Side-chain replacements in a nanobody designed against a SpoIIAA-like protein

The target is a SpoIIAA-like protein from Flavobacteriaceae.

Target sequence: MKTLSPRKTISLKFATLYIYENYAVSSINEGVVFDTQELEQFQEVFAIYFPNKPFGLIADRENDYTVNPVCYAANNEIKNLVGMAVLCYTEANYETAKFTKPFFNKPLEGFFSFEECITWIKHLLPQ

Starting nanobody, numbered sequentially rather than by an antibody scheme: DVQLVESGGGLVQPGGSLRLSCAASESISRGKVMAWYRQGPGEQRELVAVIFSEDTIDYADSVKGRFTISRDNAKNMVYLLMSNLRPEDTAVYYCNRNGKPPWGQGTQVTVSS

Co-folded model of the target and the binder:
Amino acid sequence: MKTLSPRKTISLKFATLYIYENYAVSSINEGVVFDTQELEQFQEVFAIYFPNKPFGLIADRENDYTVNPVCYAANNEIKNLVGMAVLCYTEANYETAKFTKPFFNKPLEGFFSFEECITWIKHLLPQ
Amino acid sequence: DVQLVESGGGLVQPGGSLRLSCAASESISRGKVMAWYRQGPGEQRELVAVIFSEDTIDYADSVKGRFTISRDNAKNMVYLLMSNLRPEDTAVYYCNRNGKPPWGQGTQVTVSS
Repeated sequence: MKTLSPRKTISLKFATLYIYENYAVSSINEGVVFDTQELEQFQEVFAIYFPNKPFGLIADRENDYTVNPVCYAANNEIKNLVGMAVLCYTEANYETAKFTKPFFNKPLEGFFSFEECITWIKHLLPQ
Repeated sequence: DVQLVESGGGLVQPGGSLRLSCAASESISRGKVMAWYRQGPGEQRELVAVIFSEDTIDYADSVKGRFTISRDNAKNMVYLLMSNLRPEDTAVYYCNRNGKPPWGQGTQVTVSS
């Protein structure tokens, strides 16, 4: 579980975004098909809370959702996103993260704990 | 380029109300986030309120419960209704999409007895 209170919690129709100082955690609702419309809404939130500030994304896979692969190419256009950690709960989550890596031109790794996600993200952040 | 023009500022007594307006040169429909920022004397510019493309709204803690952001997509307008104003709300108010330049001229709000 997350041990720190987020600076902001933004509730969208399809997901909740928890905003921290230099990373965000995404919790997408069960059964969602995450496509370019959903990605655009994430991008709006990130632009407000990370304006020209390097940040990482932790994709929480507790809920089962589907990502249209075109969204990974669109994520590459977020210049200040340093990488994505996938918080995995099952071996299937982890294998999906490994399959996803070639579509994402920034660092992407799966982990089985929130602490590992944060530690890894912090190594990607400048200083 | 979207041109954003702020208006509606003025001098008001503590406890008073003002409604700020932001006119956009382009549609502020789906896919367009709009936000209000303010900069007080000697202060850094700070986010006050934001309305996202699907109408999710967030406020700075200092104004929550007193300020209301809204928009009218048909008129390309975004509003900030400010109620129960306090001297610390004195600032130049700006509307902007992403917290980055270019900034408009802003509209001055002065709360003074």

All structures and effects on binding described here are computed, not measured.

How does the starting design fare with R30T in CDR1 and S53L in CDR2? This candidate ranks worse, so the start remains the running best. The binder's Ser53 hydrogen-bonds to target Glu44 through both backbone and side chain, whereas Leu53 only rests against Gln41 and Glu44. Binder Lys100 also loses its packing against target Asn52. A bulky hydrocarbon may suit this polar spot poorly, although R30T, which has no lasting contact before or after, could contribute.

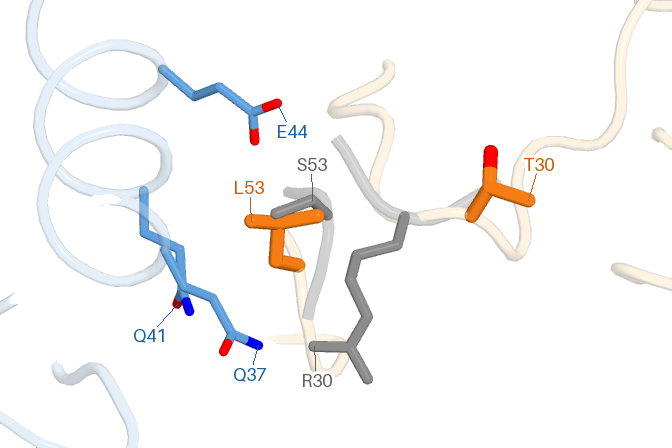
S53L and R30T are shown with target Gln37, Gln41 and Glu44, with old side chains gray, new ones orange and target residues blue. The close-ups each come from a single predicted structure, whose polar contacts are dashed; the discussion ignores those that don't recur across predictions.

What follows from T56V in CDR2 and K100T in CDR3? The candidate ranks better and becomes the running best, carrying both replacements forward. Valine has a methyl where threonine has a hydroxyl, and it trades a hydrogen bond to the backbone of target Ser11 for packing against Leu12, plausibly a good hydrophobic match. Thr100 only grazes target Asn52, giving up lysine's hydrogen bond there and its contact with Pro51. Neither replacement can be credited alone.

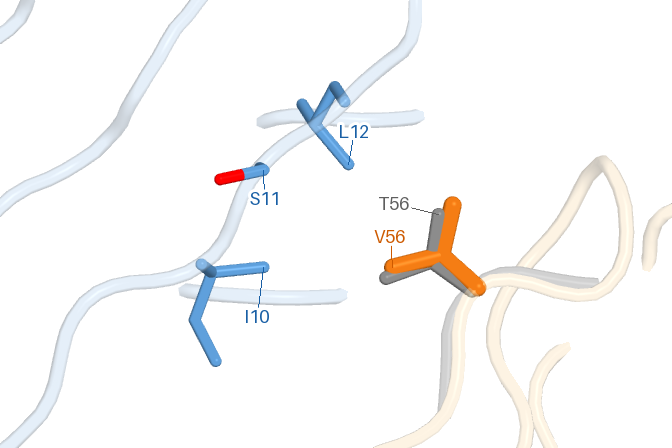
T56V is shown beside target Ile10, Ser11 and Leu12.

How do K32H in CDR1 and F52W in CDR2 compare with the running best? They rank far worse, and the nanobody can no longer be placed reliably on the target. Binder Lys32 only brushes target Glu44, but Phe52 nestles among target Ile10, Glu44, Val45, Ile48 and Tyr49. This largely hydrophobic site between a strand and a helix may lack room for tryptophan's double ring.

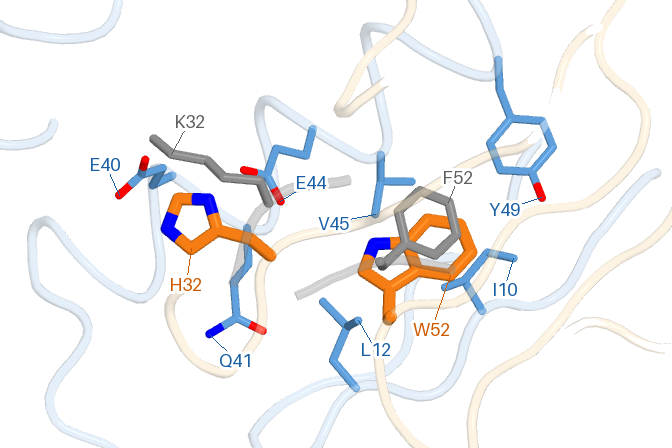
F52W and K32H appear with target residues including Ile10, Glu44, Val45 and Tyr49.

Where does a candidate with G31A, V50T, E54A and T100L, spread over all three loops, land? It ranks worse and is dropped. Thr50 still meets target Ile48 but brings a hydroxyl to a hydrophobic contact, a possible cost. Ala54 loses the salt bridge that Glu54 makes with target Lys13 in the running best. Ala31, like glycine, has no stable contact, and Leu100's new packing against target Pro51 and Asn52 does not rescue the set.

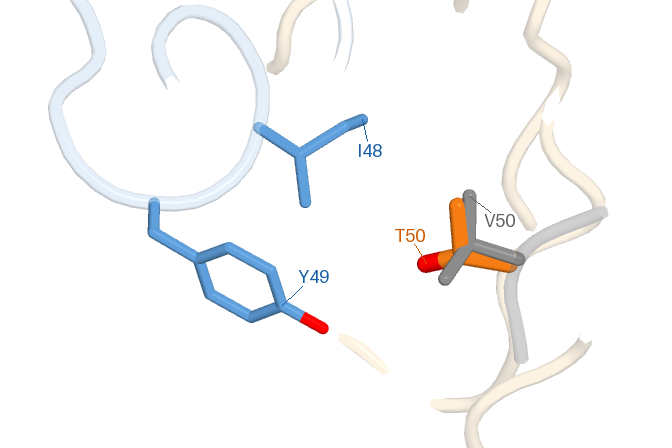
V50T is drawn with target Ile48 and Tyr49.

What happens when V33F in CDR1 joins F52E, S53G and D58T in CDR2? The result ranks far worse, with no dependable binding arrangement. In the running best, Val33 lies against target Glu44 and Ile48, while Asp58 forms a salt bridge with target Lys8 and a hydrogen bond with Tyr49. Threonine cannot supply that charge, and Glu52 would put an acid in the phenylalanine's hydrophobic site. Either could be damaging.

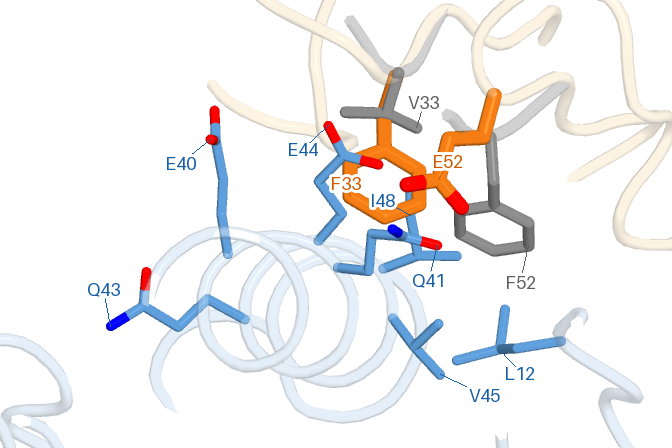
F52E and V33F are overlaid on the earlier pose, near target Glu44, Val45 and Ile48.

What is the effect of V33A in CDR1 with E54Q in CDR2? This pair ranks better, and both replacements enter the running best. The smaller Ala33 keeps valine's contact with target Ile48 but stops pressing on Glu44. Neutral Gln54 exchanges the salt bridge to target Lys13 for packing against Gln41. Less bulk and less negative charge near an acidic helix may help, though their effects cannot be separated.

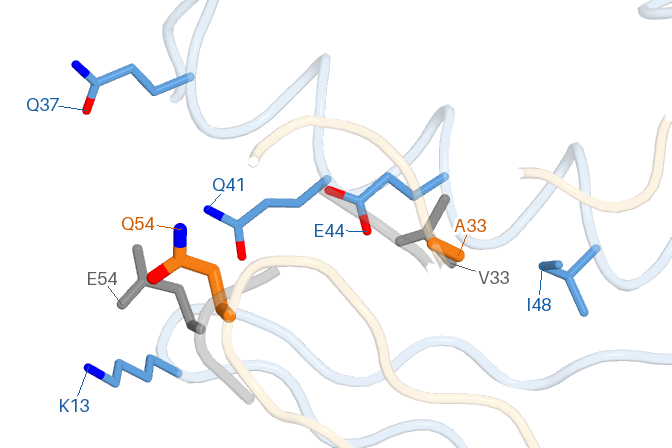
V33A and E54Q are shown with target Lys13, Gln41, Glu44 and Ile48.

How does the combination K32H, Q54L, D58Y and G99I perform? It ranks far worse, and its position on the target is uncertain. Binder Lys32 and Gly99 make only glancing contacts beforehand, and Gln54 leans on target Gln41. D58Y is a reasonable suspect, because a large neutral ring cannot reproduce aspartate's charge pairing with target Lys8.

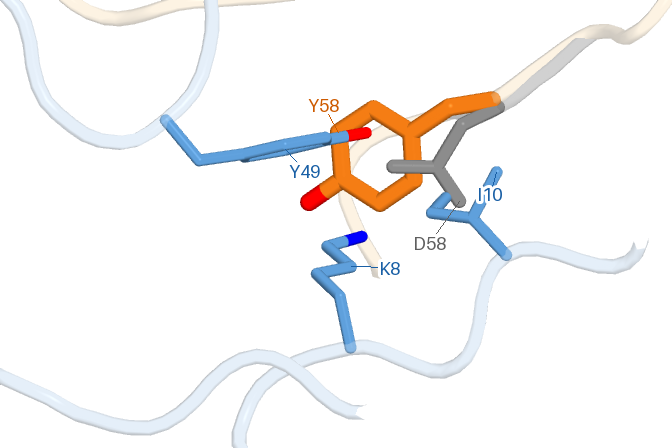
D58Y is superimposed on the earlier pose beside target Lys8, Ile10 and Tyr49.

What comes of A33P in CDR1 together with S53A, Q54E and V56I in CDR2? Against the running best, this ranks far worse. Pro33 touches target Glu44 instead of Ile48, and Ala53 loses serine's hydrogen bonds to Glu44, while Ile56 stays on target Leu12. Glu54 regains its salt bridge to target Lys13, and binder Lys32 gains bridges to target Glu40 and Glu44. Added charge pairs thus guarantee nothing, and proline's rigid backbone at position 33 may be part of the cost.

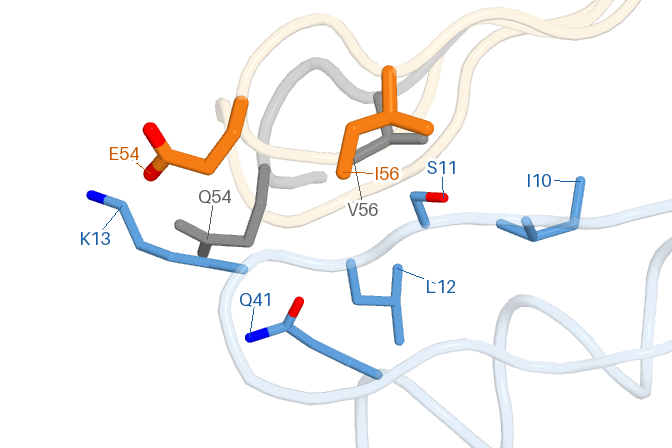
V56I and Q54E appear with target Ile10, Ser11, Leu12, Lys13 and Gln41.

How do F52Y in CDR2 and N98W in CDR3 work out? The candidate ranks far worse and yields no trustworthy pose. Tyrosine would add a hydroxyl to the mostly nonpolar surroundings of binder Phe52. Tryptophan would add considerable bulk where Asn98 just skims target Glu44, Ala47 and Ile48. Crowding at either place is possible.

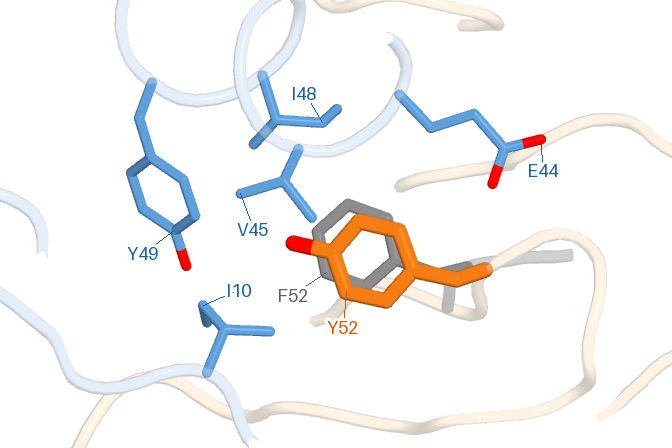
F52Y is drawn among target Ile10, Glu44, Val45, Ile48 and Tyr49.

What about A35N in CDR1 with F52L, S53D and Y59W in CDR2? Together they rank far worse, leaving the complex poorly defined. Leu52 lacks phenylalanine's flat ring, and Asp53 would face the like charge of target Glu44, both plausible penalties. The others are harder to judge, since binder Ala35 scarcely reaches target Ile48 and Tyr59 bonds to target Lys8 through its backbone.

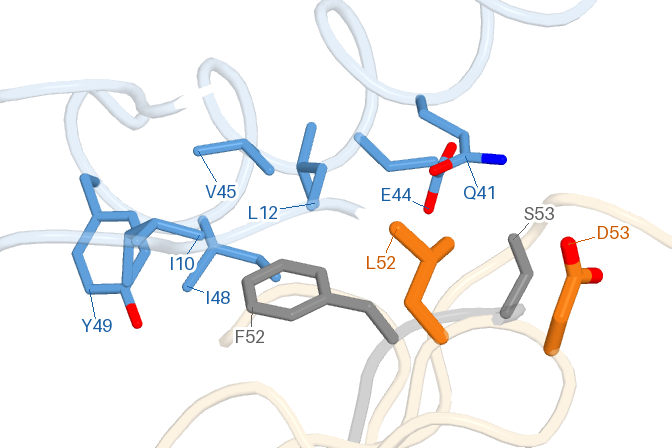
F52L and S53D are shown with target residues including Ile10, Glu44, Val45 and Ile48.

Where do R30A in CDR1 and D58W in CDR2 leave the design? It ranks far worse, without a reliable placement. Binder Arg30 has no persistent target contact, so suspicion falls mainly on the loss of Asp58. Its short acidic side chain fits against target Lys8 and Ile10, pairing with the lysine and hydrogen-bonding to Tyr49, a role tryptophan is unlikely to fill.

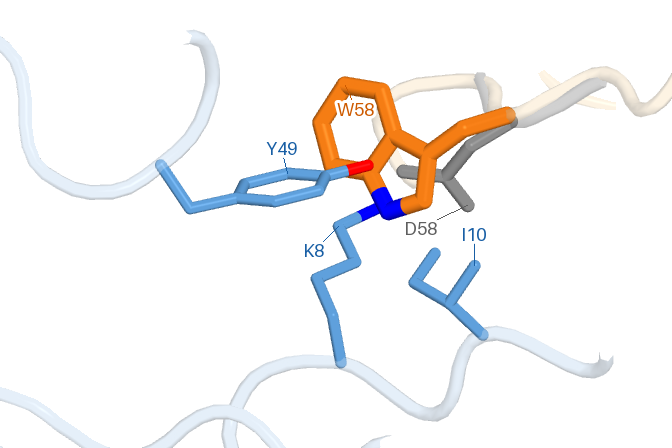
D58W is laid over the earlier pose with target Lys8, Ile10 and Tyr49.

How does the design respond to G31V, K32L and A35H in CDR1, plus S53R in CDR2? This set ranks far worse, and no convincing complex emerges. The original CDR1 residues lightly touch target Glu44 or Ile48, while Ser53 hydrogen-bonds to Glu44. Arginine could in principle pair with that glutamate, but it may be too long for serine's space.

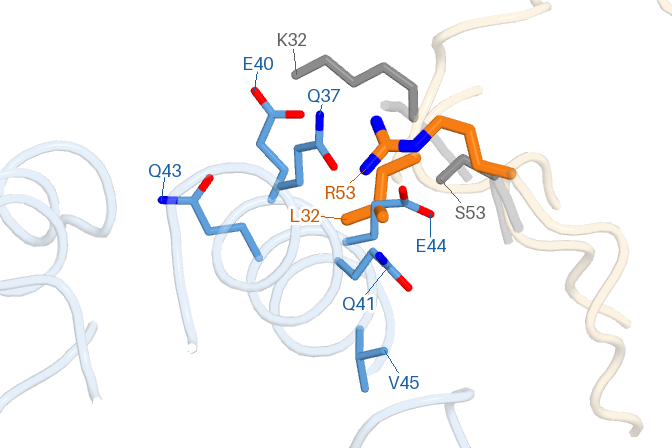
S53R and K32L are overlaid on the earlier pose near target Glu40, Gln41 and Glu44.

What results from A33V, S53N, Q54K and N98R? The candidate ranks far worse. Val33 recovers its packing against target Glu44 and adds a backbone hydrogen bond, Arg98 settles against target Ala47, and binder Lys32 pairs with target Glu40. However, Asn53 contacts target Gln41 in place of serine's bonds to Glu44, and Lys54 leaves Gln41 to graze the similarly charged target Lys13. These mixed changes do not clearly explain so large a drop.

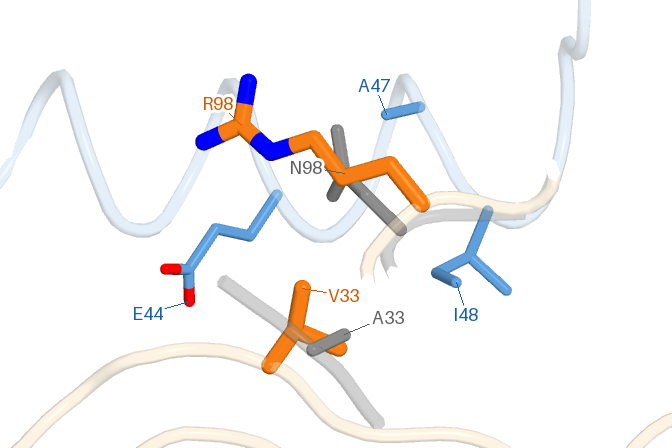
A33V and N98R appear beside target Glu44, Ala47 and Ile48.

How does CDR2 take F52W, V56D, D58S and Y59V? This version ranks far worse, and its binding geometry is unresolved. It enlarges the ring at binder position 52, puts a charge where Val56 meets target Leu12, and removes the acid that pairs with target Lys8. Any of these could matter, as could replacing Tyr59, whose backbone bonds to that same lysine.

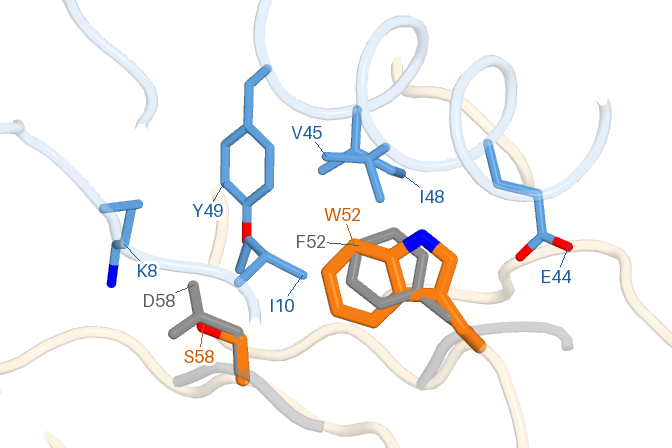
F52W and D58S are superimposed on the earlier pose near target Lys8, Ile10, Ile48 and Tyr49.

What do K32R in CDR1 and V56L in CDR2 do? Although chemically conservative, the pair ranks far worse. Arg32 makes a backbone hydrogen bond to target Glu44, which lysine only brushes. Leu56 loses valine's packing against target Leu12 and merely skirts Ile10, Ser11 and Leu12. Shape may matter as much as hydrophobicity along this strand, but arginine could share the blame.

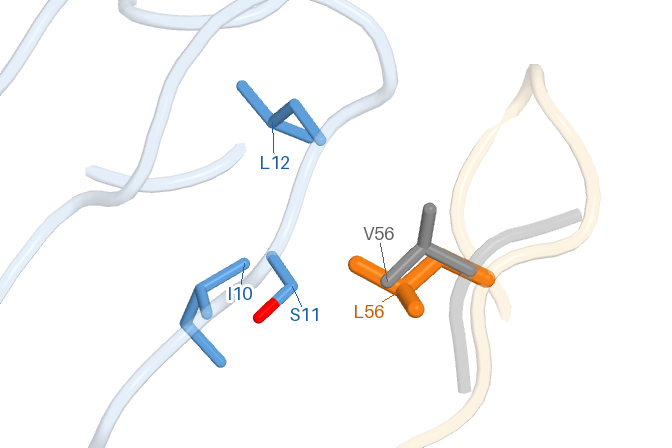
V56L is drawn beside target Ile10, Ser11 and Leu12.

Where do V50I and Y59S in CDR2, with N98D and G99K in CDR3, place the candidate? It ranks far worse, with a pose too uncertain to interpret. In the running best, Val50 sits against target Ile48, Asn98 and Gly99 lightly touch it, and Tyr59's backbone bonds to target Lys8. Extra bulk and charge around the hydrophobic Ile48 may be unwelcome.

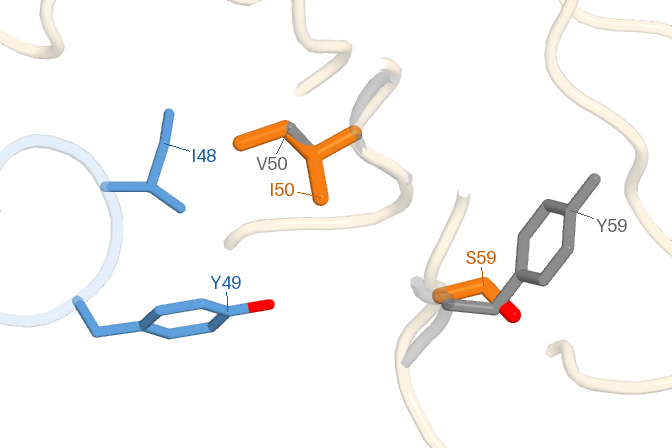
V50I and Y59S are laid over the earlier pose with target Ile48 and Tyr49.

How does a candidate carrying G31Y, Q54K, Y59M and G99R fare? It ranks far worse and cannot be positioned with confidence. Binder glycines that just reach target Glu44 and Ile48 give way to large side chains, and a positive charge replaces the glutamine resting on target Gln41. Position 59 had bonded through its backbone, which methionine retains. The earlier contacts single out no cause.

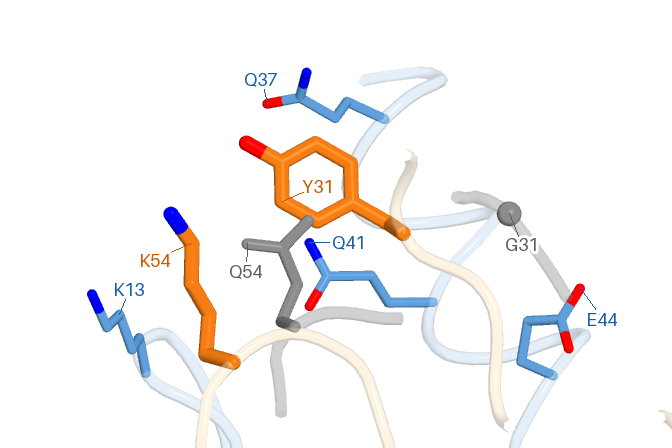
G31Y and Q54K are shown with target Lys13, Gln37, Gln41 and Glu44.

What happens with G31L in CDR1, S53A in CDR2, and G99P and P101S in CDR3? The candidate ranks better, and all four replacements join the running best. Where the glycines made only faint contact, Leu31 lies along target Gln37, Glu40 and Gln41, and Pro99 meets target Pro51. Ala53 trades serine's hydrogen bonds to target Glu44 for packing against Gln41, which binder Gln54 releases. Position 101 still has no stable contact.

Binder Lys32 also gains salt bridges to target Glu40 and Glu44. Both these bridges and Ala53 occur in the much poorer candidate containing A33P, so they are not sufficient. The added packing of Leu31 and Pro99 may help, but neither is tested alone.

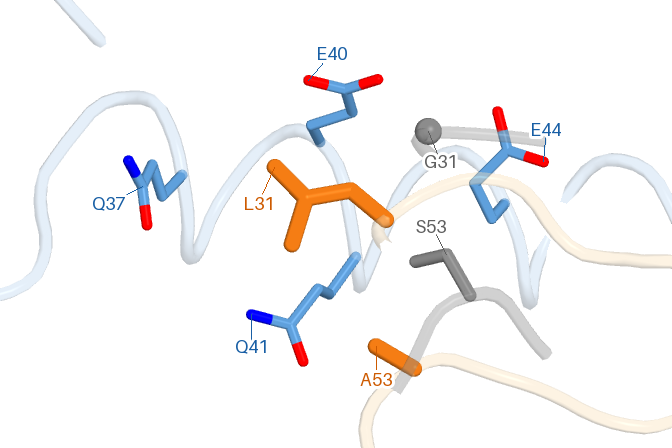
G31L and S53A appear with target Gln37, Glu40, Gln41 and Glu44.

This candidate is the best overall. It ranks far better than the start, has a confidently predicted interface, and carries G31L, V33A, S53A, E54Q, T56V, G99P, K100T and P101S.

Final sequence: DVQLVESGGGLVQPGGSLRLSCAASESISRLKAMAWYRQGPGEQRELVAVIFAQDVIDYADSVKGRFTISRDNAKNMVYLLMSNLRPEDTAVYYCNRNPTSPWGQGTQVTVSS

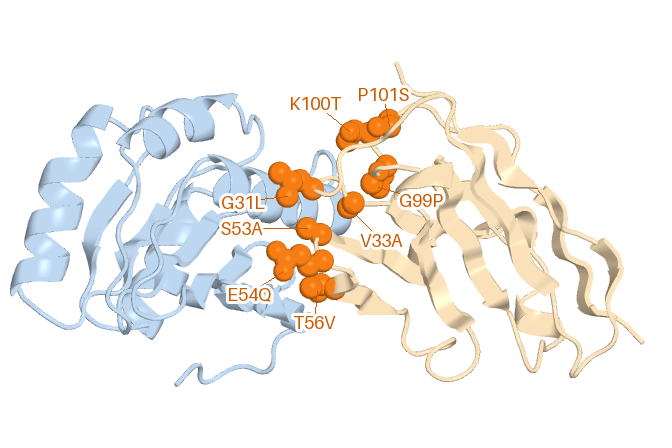
The whole final complex shows the target in pale blue, the binder in pale orange and side chains that differ from the start as orange spheres.

Against this target, the predictions favor a hydrophobic core in CDR2: Phe52 among target Ile10, Val45, Ile48 and Tyr49, with compact valines at binder positions 50 and 56 meeting target Ile48 and Leu12. Beside it, they favor Asp58 to engage target Lys8 and Tyr49, supported by the backbone of binder Tyr59. Every candidate that replaces Phe52 or Asp58 ranks far worse, although each also carries other changes.

Along the target's helix, the favored binder combines Leu31 for packing, a positive Lys32 facing target Glu40 and Glu44, small side chains at 33 and 53, and a neutral Gln54. In CDR3, Asn98 meets target Ala47, while Pro99 and Thr100 cover target Pro51. As inferences from grouped replacements, the predictions argue against larger side chains at binder position 53, added polarity or bulk in the hydrophobic core, and giving up close packing merely to gain salt bridges.